A phenylalanine on a strand near the end of the target chain offers a broad aromatic face to an approaching binder. The site it belongs to also holds methionines, leucines, a helical proline and several glutamates. The target is a bacterial THAP4-like heme-binding beta-barrel domain-containing protein, possibly just one domain of it, and the starting design is a helical minibinder of 85 residues.

Target sequence: MSQHLFIFSPGAWLGEGSIELNMSDEELGFFTKWTVSPPDSEGHIECLQEIQMKGLSETMHNRLVVSGQTPGGFTVQLENEPLGRVVGKGLISDKVIAWEFRIKELGFEGFEFYEKQEDGTYLMRAEFVTSDQFRTLIRGKVWQKAPTTTT

Starting binder: SRRFREFLRRLEGLSDIEFLRELLERLFEMSQEEMEEAVRAAAKRFGVSEKELEELLELVRRNPGDPGIAQFVIFYIMFMSARRR

Modelled complex:
Amino acid sequence: MSQHLFIFSPGAWLGEGSIELNMSDEELGFFTKWTVSPPDSEGHIECLQEIQMKGLSETMHNRLVVSGQTPGGFTVQLENEPLGRVVGKGLISDKVIAWEFRIKELGFEGFEFYEKQEDGTYLMRAEFVTSDQFRTLIRGKVWQKAPTTTT
Amino acid sequence: SRRFREFLRRLEGLSDIEFLRELLERLFEMSQEEMEEAVRAAAKRFGVSEKELEELLELVRRNPGDPGIAQFVIFYIMFMSARRR
């Protein structure tokens, strides 16, 4: 747990990257901000992710809830008004935070993978798939906005 | 077309997840005009502003005949509409 801050500790992270669409050569750039809340009374951590696509004027919002942390894993829950709650599984290793979720009704699978670098930033990759024909590939990086404490 | 607009009207009575499922299952069969109408219907249902809808339609039009772009845009509309928990 202490080997990773990102979504497991209160704070803010900034990021940027690009989205590669399955049937198009077009890439969409984006900026993102993660705001990670202190654990609540049940130990759940709410993470708000804001995503601003370059060339689009409004910001997307994703709300994730992290719970059930162990040395090797956690539960992730995506809260989305049309979908309700989508529950997924997280994995933790020395260098990696990863999670996945599935929306069976849409045939959707999402995977996100964050690899910690020596400077404390993360290189991220994500893949979102509906049926075997539609894949969205995402590459990027995230870095901590607030100063790291020395304690 | 009239038939496609009747299809979209039938979706109005469904739950949000059923609406999305019906729309997404048919994207491969849609013409460019039908894909644009589907995007408009999703935007209307989930409360996307006219300015944002214009931007999303431009993305769809820049990639004509690509249902993967329309799918991305529909998911974008869904995630952008996330409001409160």

All structures and binding effects here are computed, not measured. Each variant is built on the best design so far, called the baseline, and compared with it.

## Serine at 28

Does serine in place of the binder's Phe28 compromise recognition of the target?

Prediction: No, recognition is about the same. Phe28, on helix 2, rests against the target's Gln133 and Phe134, which serine hardly reaches. The ring seems to add little, and the baseline stays as it is.

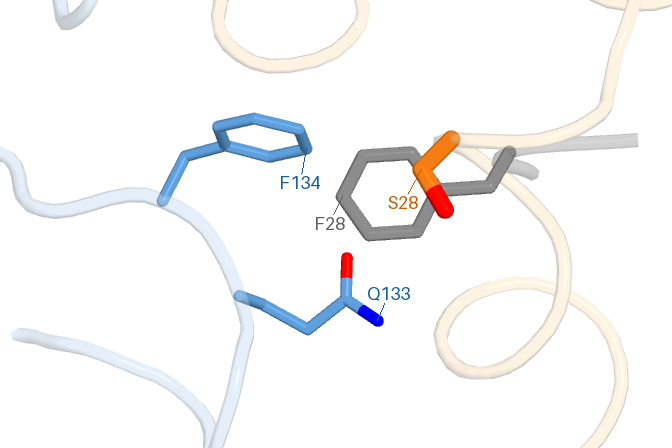
Serine (orange) in place of Phe28 (gray), with the target's Gln133 and Phe134 (blue). Throughout, dashed lines are the polar contacts of just the one model drawn; the text follows the consensus of the predictions, so the two can differ.

## Alanine at 62

How does binding shift, if at all, with alanine in place of the binder's Arg62?

Prediction: It shifts downward. Arg62, on helix 4, forms a salt bridge with the target's Glu26. Alanine cannot pair charges, a plausible cause, though the variant has no reliable modelled pose to inspect.

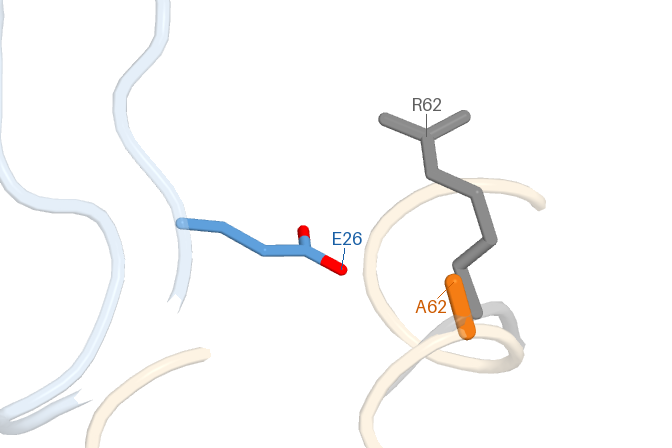
Alanine in place of Arg62, with the target's Glu26.

## Isoleucine at 55, leucine at 75

Is isoleucine in place of the binder's Glu55, together with leucine in place of Phe75, expected to enhance or reduce affinity?

Prediction: Expected to reduce it. Glu55, on helix 4, touches the target's Leu56 and hydrogen-bonds to its Ser57, while Phe75, on helix 5, lies against the target's Phe108 and Thr130. Isoleucine's side chain cannot hydrogen-bond and leucine has no ring, but the new pose is uncertain and neither substitution can be blamed alone.

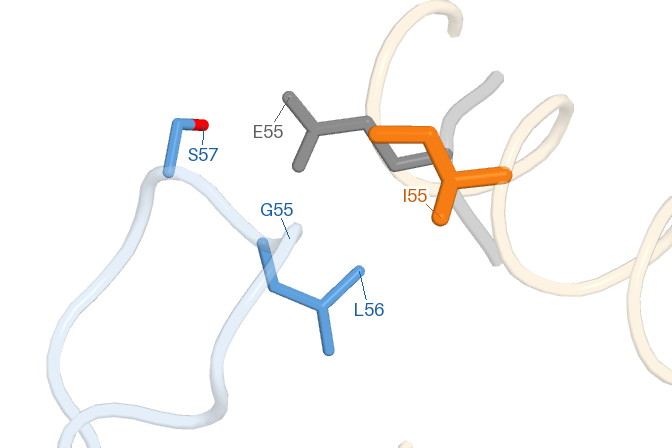
Isoleucine in place of Glu55, with the target's Gly55, Leu56 and Ser57.

## Glutamine at 79

True or false: glutamine in place of the binder's Phe79 would boost affinity.

Prediction: False; affinity stays about level. Phe79, on helix 5, leans on the target's Asn62. Glutamine hydrogen-bonds to the target's Asn62 and Asn80 and touches its Met60, while binder Arg83 gains a salt bridge to target Glu58. These polar bonds may only repay the cost of shedding water. Phenylalanine stays.

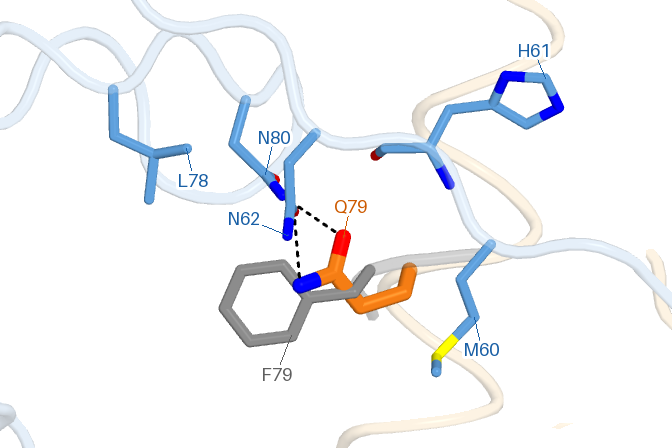
Glutamine in place of Phe79, with target residues including Met60, Asn62 and Asn80.

## Phenylalanine at 59

Does phenylalanine in place of the binder's Leu59 compromise recognition?

Prediction: Yes, recognition is compromised. Leu59, on helix 4, meets the target's Leu28. A rigid ring may be too bulky here, but there is no dependable pose to confirm that.

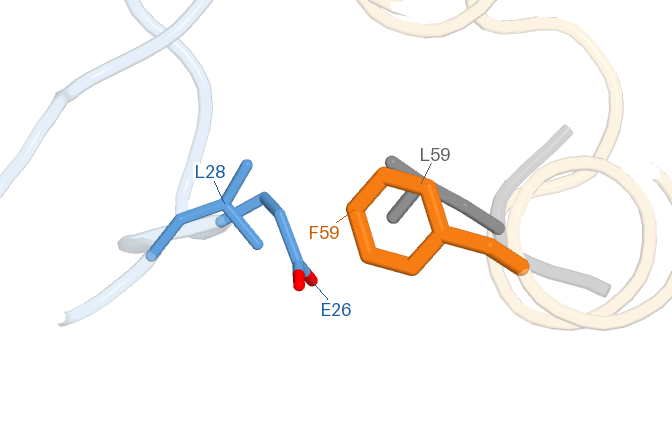
Phenylalanine in place of Leu59, with the target's Glu26 and Leu28.

## Lysine at 75

Which way, if any, does binding move with lysine in place of the binder's Phe75?

Prediction: It moves downward. The original ring contacts the target's Phe108 and Thr130, and the lysine variant cannot be placed with confidence. Burying a charge beside an aromatic surface is probably costly. The earlier leucine variant also lacked this ring, though it carried a second substitution.

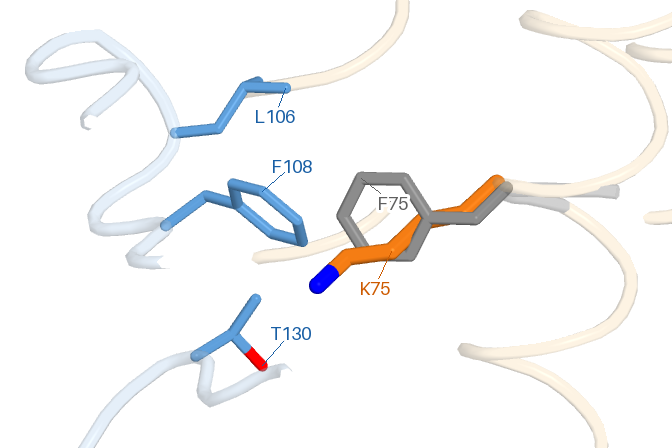
Lysine in place of Phe75, laid onto the earlier design's pose, with the target's Leu106, Phe108 and Thr130.

## Methionine at 28

Is methionine in place of the binder's Phe28 expected to be affinity-enhancing or affinity-reducing?

Prediction: Expected to be strongly enhancing. Methionine keeps contact with the target's Phe134 and trades its Gln133 for Met23. A flexible, nonpolar chain may fit where a ring is too stiff and serine too short.

Elsewhere, binder Leu27 meets target Phe134, and binder Phe79 forms a backbone-to-backbone hydrogen bond with target His61. Some contacts go, including binder Gln71's hydrogen bond to target Thr130. This variant becomes the baseline.

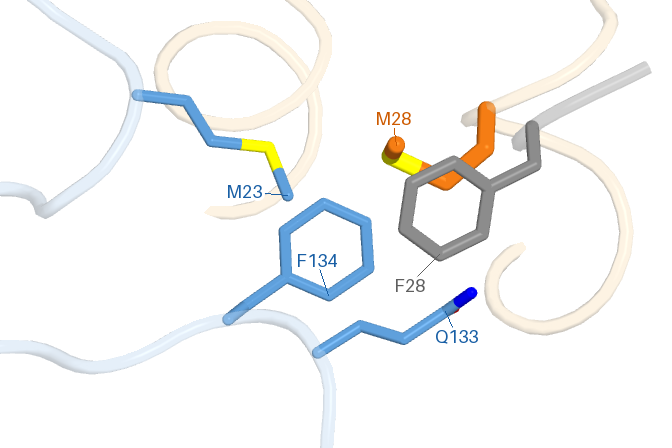
Methionine in place of Phe28, with the target's Met23, Gln133 and Phe134.

## Tryptophan at 24

True or false: tryptophan in place of the binder's Leu24 would raise affinity.

Prediction: False; affinity falls sharply. Leu24, on helix 2, only grazes the target, whereas tryptophan presses against the target's Leu106 and Thr130. Binder Phe75 loses those same partners and meets target Phe108 instead, and binder Arg21 leaves target Glu105. The large ring appears to win its contacts by displacing a neighbor.

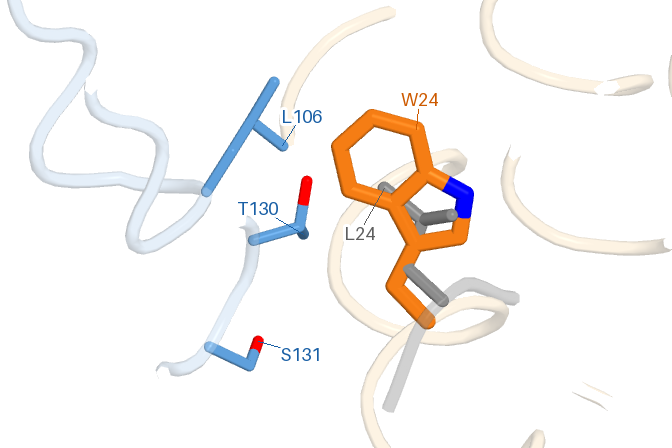
Tryptophan in place of Leu24, with the target's Leu106, Thr130 and Ser131.

## Tyrosine at 27

Does tyrosine in place of the binder's Leu27 compromise recognition?

Prediction: Yes, severely. Leu27, on helix 2, sits against the target's Phe134, which tyrosine merely brushes. Binder Met28 also loses target Met23, and binder Phe72 loses target Ile19. Despite gains elsewhere, the longer, hydroxyl-tipped side chain seems to unsettle this nonpolar cluster.

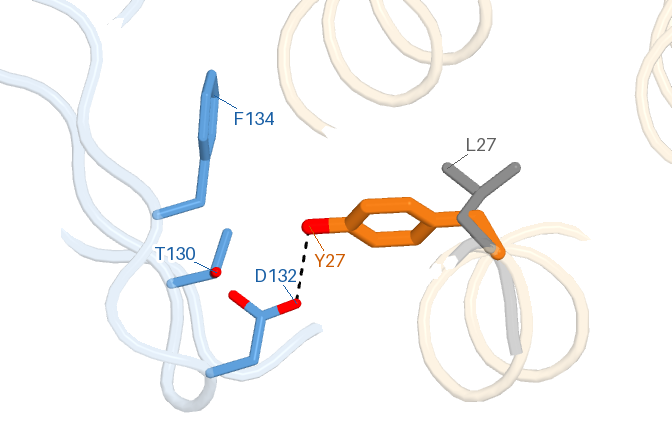
Tyrosine in place of Leu27, with the target's Thr130, Asp132 and Phe134.

## Lysine at 46

How does binding shift, if at all, with lysine in place of the binder's Phe46?

Prediction: It shifts downward. Phe46, on helix 3, covers the target's Pro82, and lysine scarcely touches it. Binder Met78 loses that proline too, and binder Phe79 loses its backbone bond to target His61. Aromatic faces pair well with proline rings, so a charged chain is probably a poor substitute.

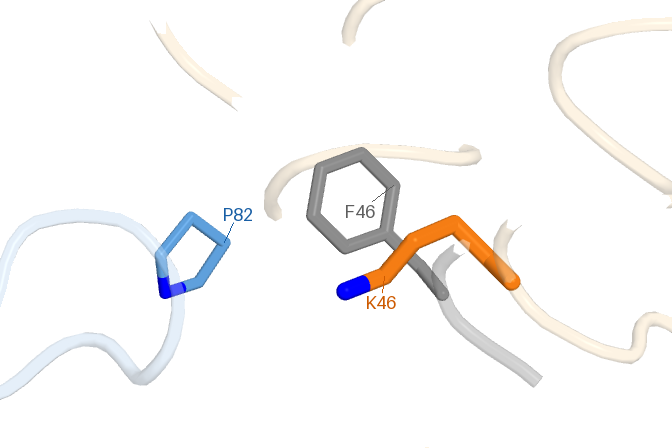
Lysine in place of Phe46, with the target's Pro82.

## Glycine at 82

Is glycine in place of the binder's Ala82 expected to enhance or reduce affinity?

Prediction: Expected to enhance it. Neither residue, in the loop after helix 5, makes lasting contact with the target, so the effect looks indirect. Binder Met78 gains a backbone hydrogen bond to target Asn80, while binder Leu56 parts from the target's own Leu56. Glycine's backbone freedom may let the helix end settle. Gly82 joins Met28 in the baseline.

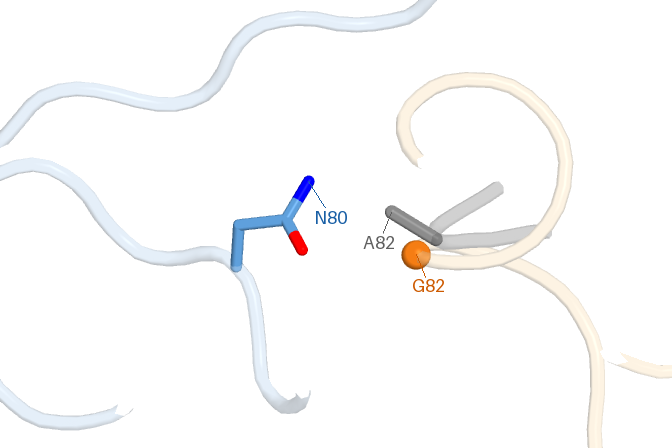
Glycine in place of Ala82, with the target's Asn80.

## Leucine at 80

True or false: leucine in place of the binder's Met80 would boost affinity.

Prediction: False; affinity drops steeply. Met80, just past helix 5, lies along the target's Glu58. Leucine keeps that contact and adds target Met60, but binder Met78 loses its new hydrogen bond, and binder Phe72 and Tyr76 lose packing against target Ile19 and Glu58, respectively. A branched side chain may nudge the helix out of position.

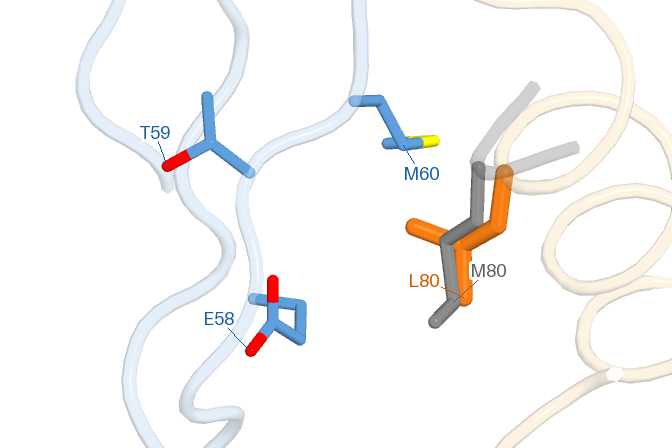
Leucine in place of Met80, with the target's Glu58, Thr59 and Met60.

## Phenylalanine at 20

Does phenylalanine in place of the binder's Leu20 compromise recognition?

Prediction: Yes, recognition suffers. Leu20, on helix 2, skims the target's Leu83 and Leu106, and phenylalanine is just as loosely engaged with the target's Pro82 and Leu106. Binder Phe72 loses target Ile19, but the local contacts offer no clear explanation.

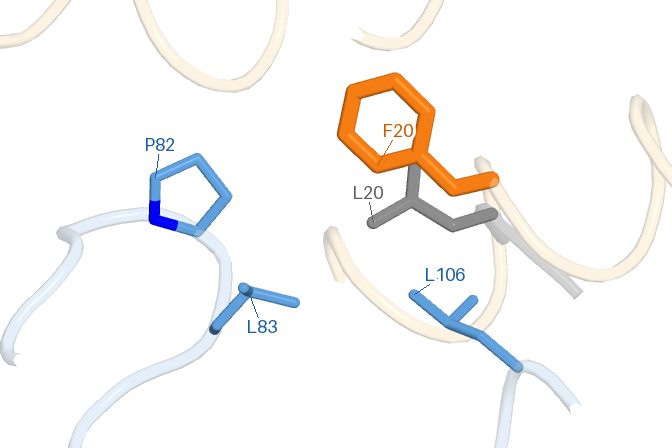
Phenylalanine in place of Leu20, with the target's Pro82, Leu83 and Leu106.

## Alanine at 68, histidine at 71

Which way, if any, does binding move with alanine in place of the binder's Gly68 and histidine in place of its Gln71?

Prediction: It moves upward. Both positions lie on helix 5. Alanine's methyl group reaches the target's Met23, which glycine hardly touches. Histidine keeps glutamine's contact with target Phe134, adds packing against target Thr130 and restores the hydrogen bond to it. Farther along, binder Ser81 pairs its backbone with that of target Thr59. Both substitutions enter the baseline, and their contributions cannot be separated.

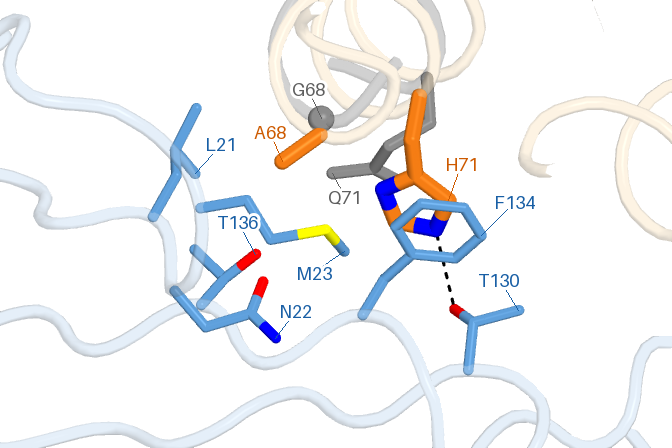
Alanine in place of Gly68 and histidine in place of Gln71, with target residues including Met23, Thr130 and Phe134.

## Asparagine at 80

Is asparagine in place of the binder's Met80 expected to be affinity-enhancing or affinity-reducing?

Prediction: Expected to be reducing. Short, polar asparagine gives up methionine's close contact with the target's Glu58, and binder Phe79 loses its backbone bond to target His61. Taken with the leucine result, this suggests that a long, unbranched chain matters here, beyond simply being nonpolar.

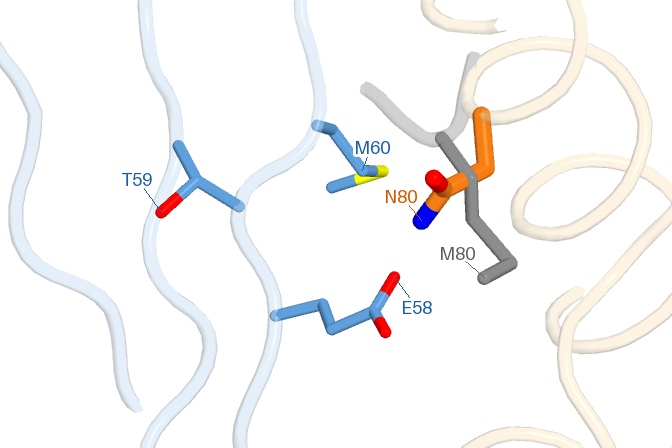
Asparagine in place of Met80, with the target's Glu58, Thr59 and Met60.

## Valine at 79

True or false: valine in place of the binder's Phe79 would raise affinity.

Prediction: False; affinity goes far down. In this baseline, Phe79 nestles among the target's Met60, Asn62, Leu78 and Leu83, with a backbone bond to its His61. Of these partners, valine keeps only Met60. It is probably too short to fill the space, and its branching near the backbone suits helices poorly.

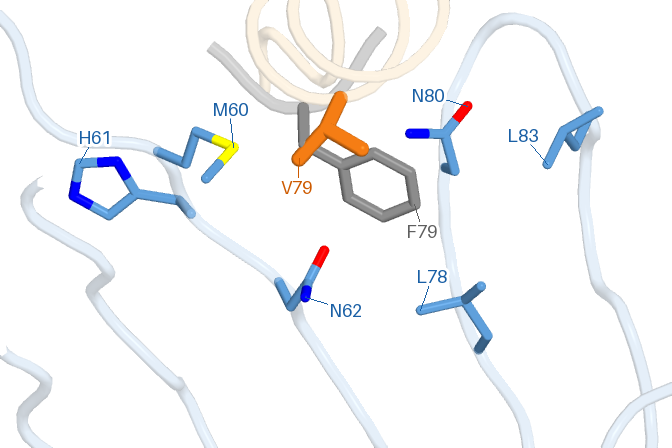
Valine in place of Phe79, with the target's Met60, His61, Asn62, Leu78, Asn80 and Leu83.

## Tryptophan at 79

Does tryptophan in place of the binder's Phe79 compromise recognition?

Prediction: Yes, recognition is compromised. Tryptophan retains the target's Met60, Leu78 and Leu83 and hydrogen-bonds to its Asn62. However, the backbone bond to target His61 disappears, as do contacts made by binder Arg21, Leu24 and Phe72. The larger ring may shift the whole binder. Size seems important, since mid-sized glutamine was tolerated, although on an earlier baseline.

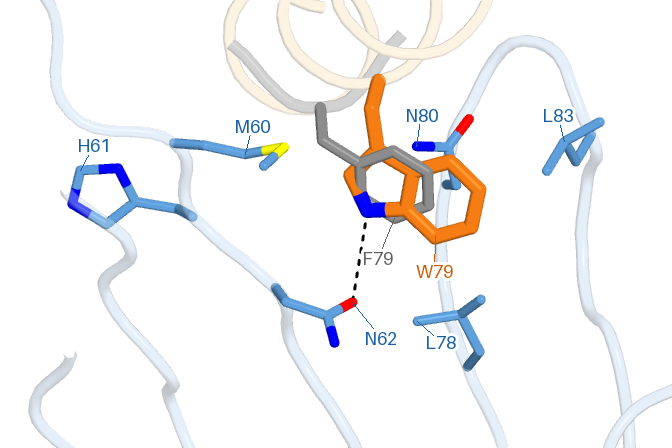
Tryptophan in place of Phe79, with the target's Met60, His61, Asn62, Leu78, Asn80 and Leu83.

## What this target wants

The best design carries Met28, Ala68, His71 and Gly82. It is predicted to bind far better than the start, and its interface is modelled with confidence.

Final binder: SRRFREFLRRLEGLSDIEFLRELLERLMEMSQEEMEEAVRAAAKRFGVSEKELEELLELVRRNPGDPAIAHFVIFYIMFMSGRRR

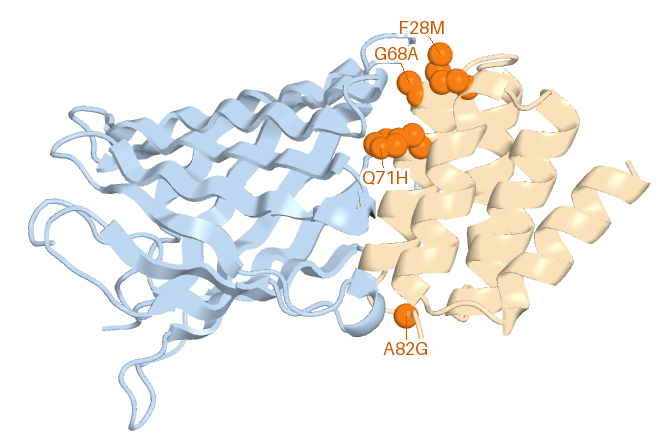
The final complex, with the target pale blue, the binder pale orange and the side chains that differ from the start as orange spheres.

The predictions favor modestly sized nonpolar side chains around the target's Phe134 and Met23, supplied by the binder's Leu27 and Met28. Binder Ala68 and His71 are favored as a pair, adding a methyl group and a hydrogen bond to target Thr130.

Aromatic binder residues carry much of the remaining modelled interface: Phe46 on target Pro82, Phe75 on target Phe108, and Phe79 among target Met60, Leu78 and Leu83. Binder Phe72 and Tyr76 also pack broadly, though neither was varied. At the target's loops, the predictions favor binder Arg62 opposite target Glu26 and, less certainly, binder Glu55 beside target Ser57. After helix 5 they favor an unbranched Met80 and a flexible Gly82, which may help the binder's backbone hydrogen-bond to the target.

On the binder, the predictions argue against extra bulk at 20, 24, 27 and 59, lysine at 46 and 75, and a much smaller or larger side chain at 79. A new local contact can come at the expense of several others, so judge each substitution by what it does to the whole modelled interface.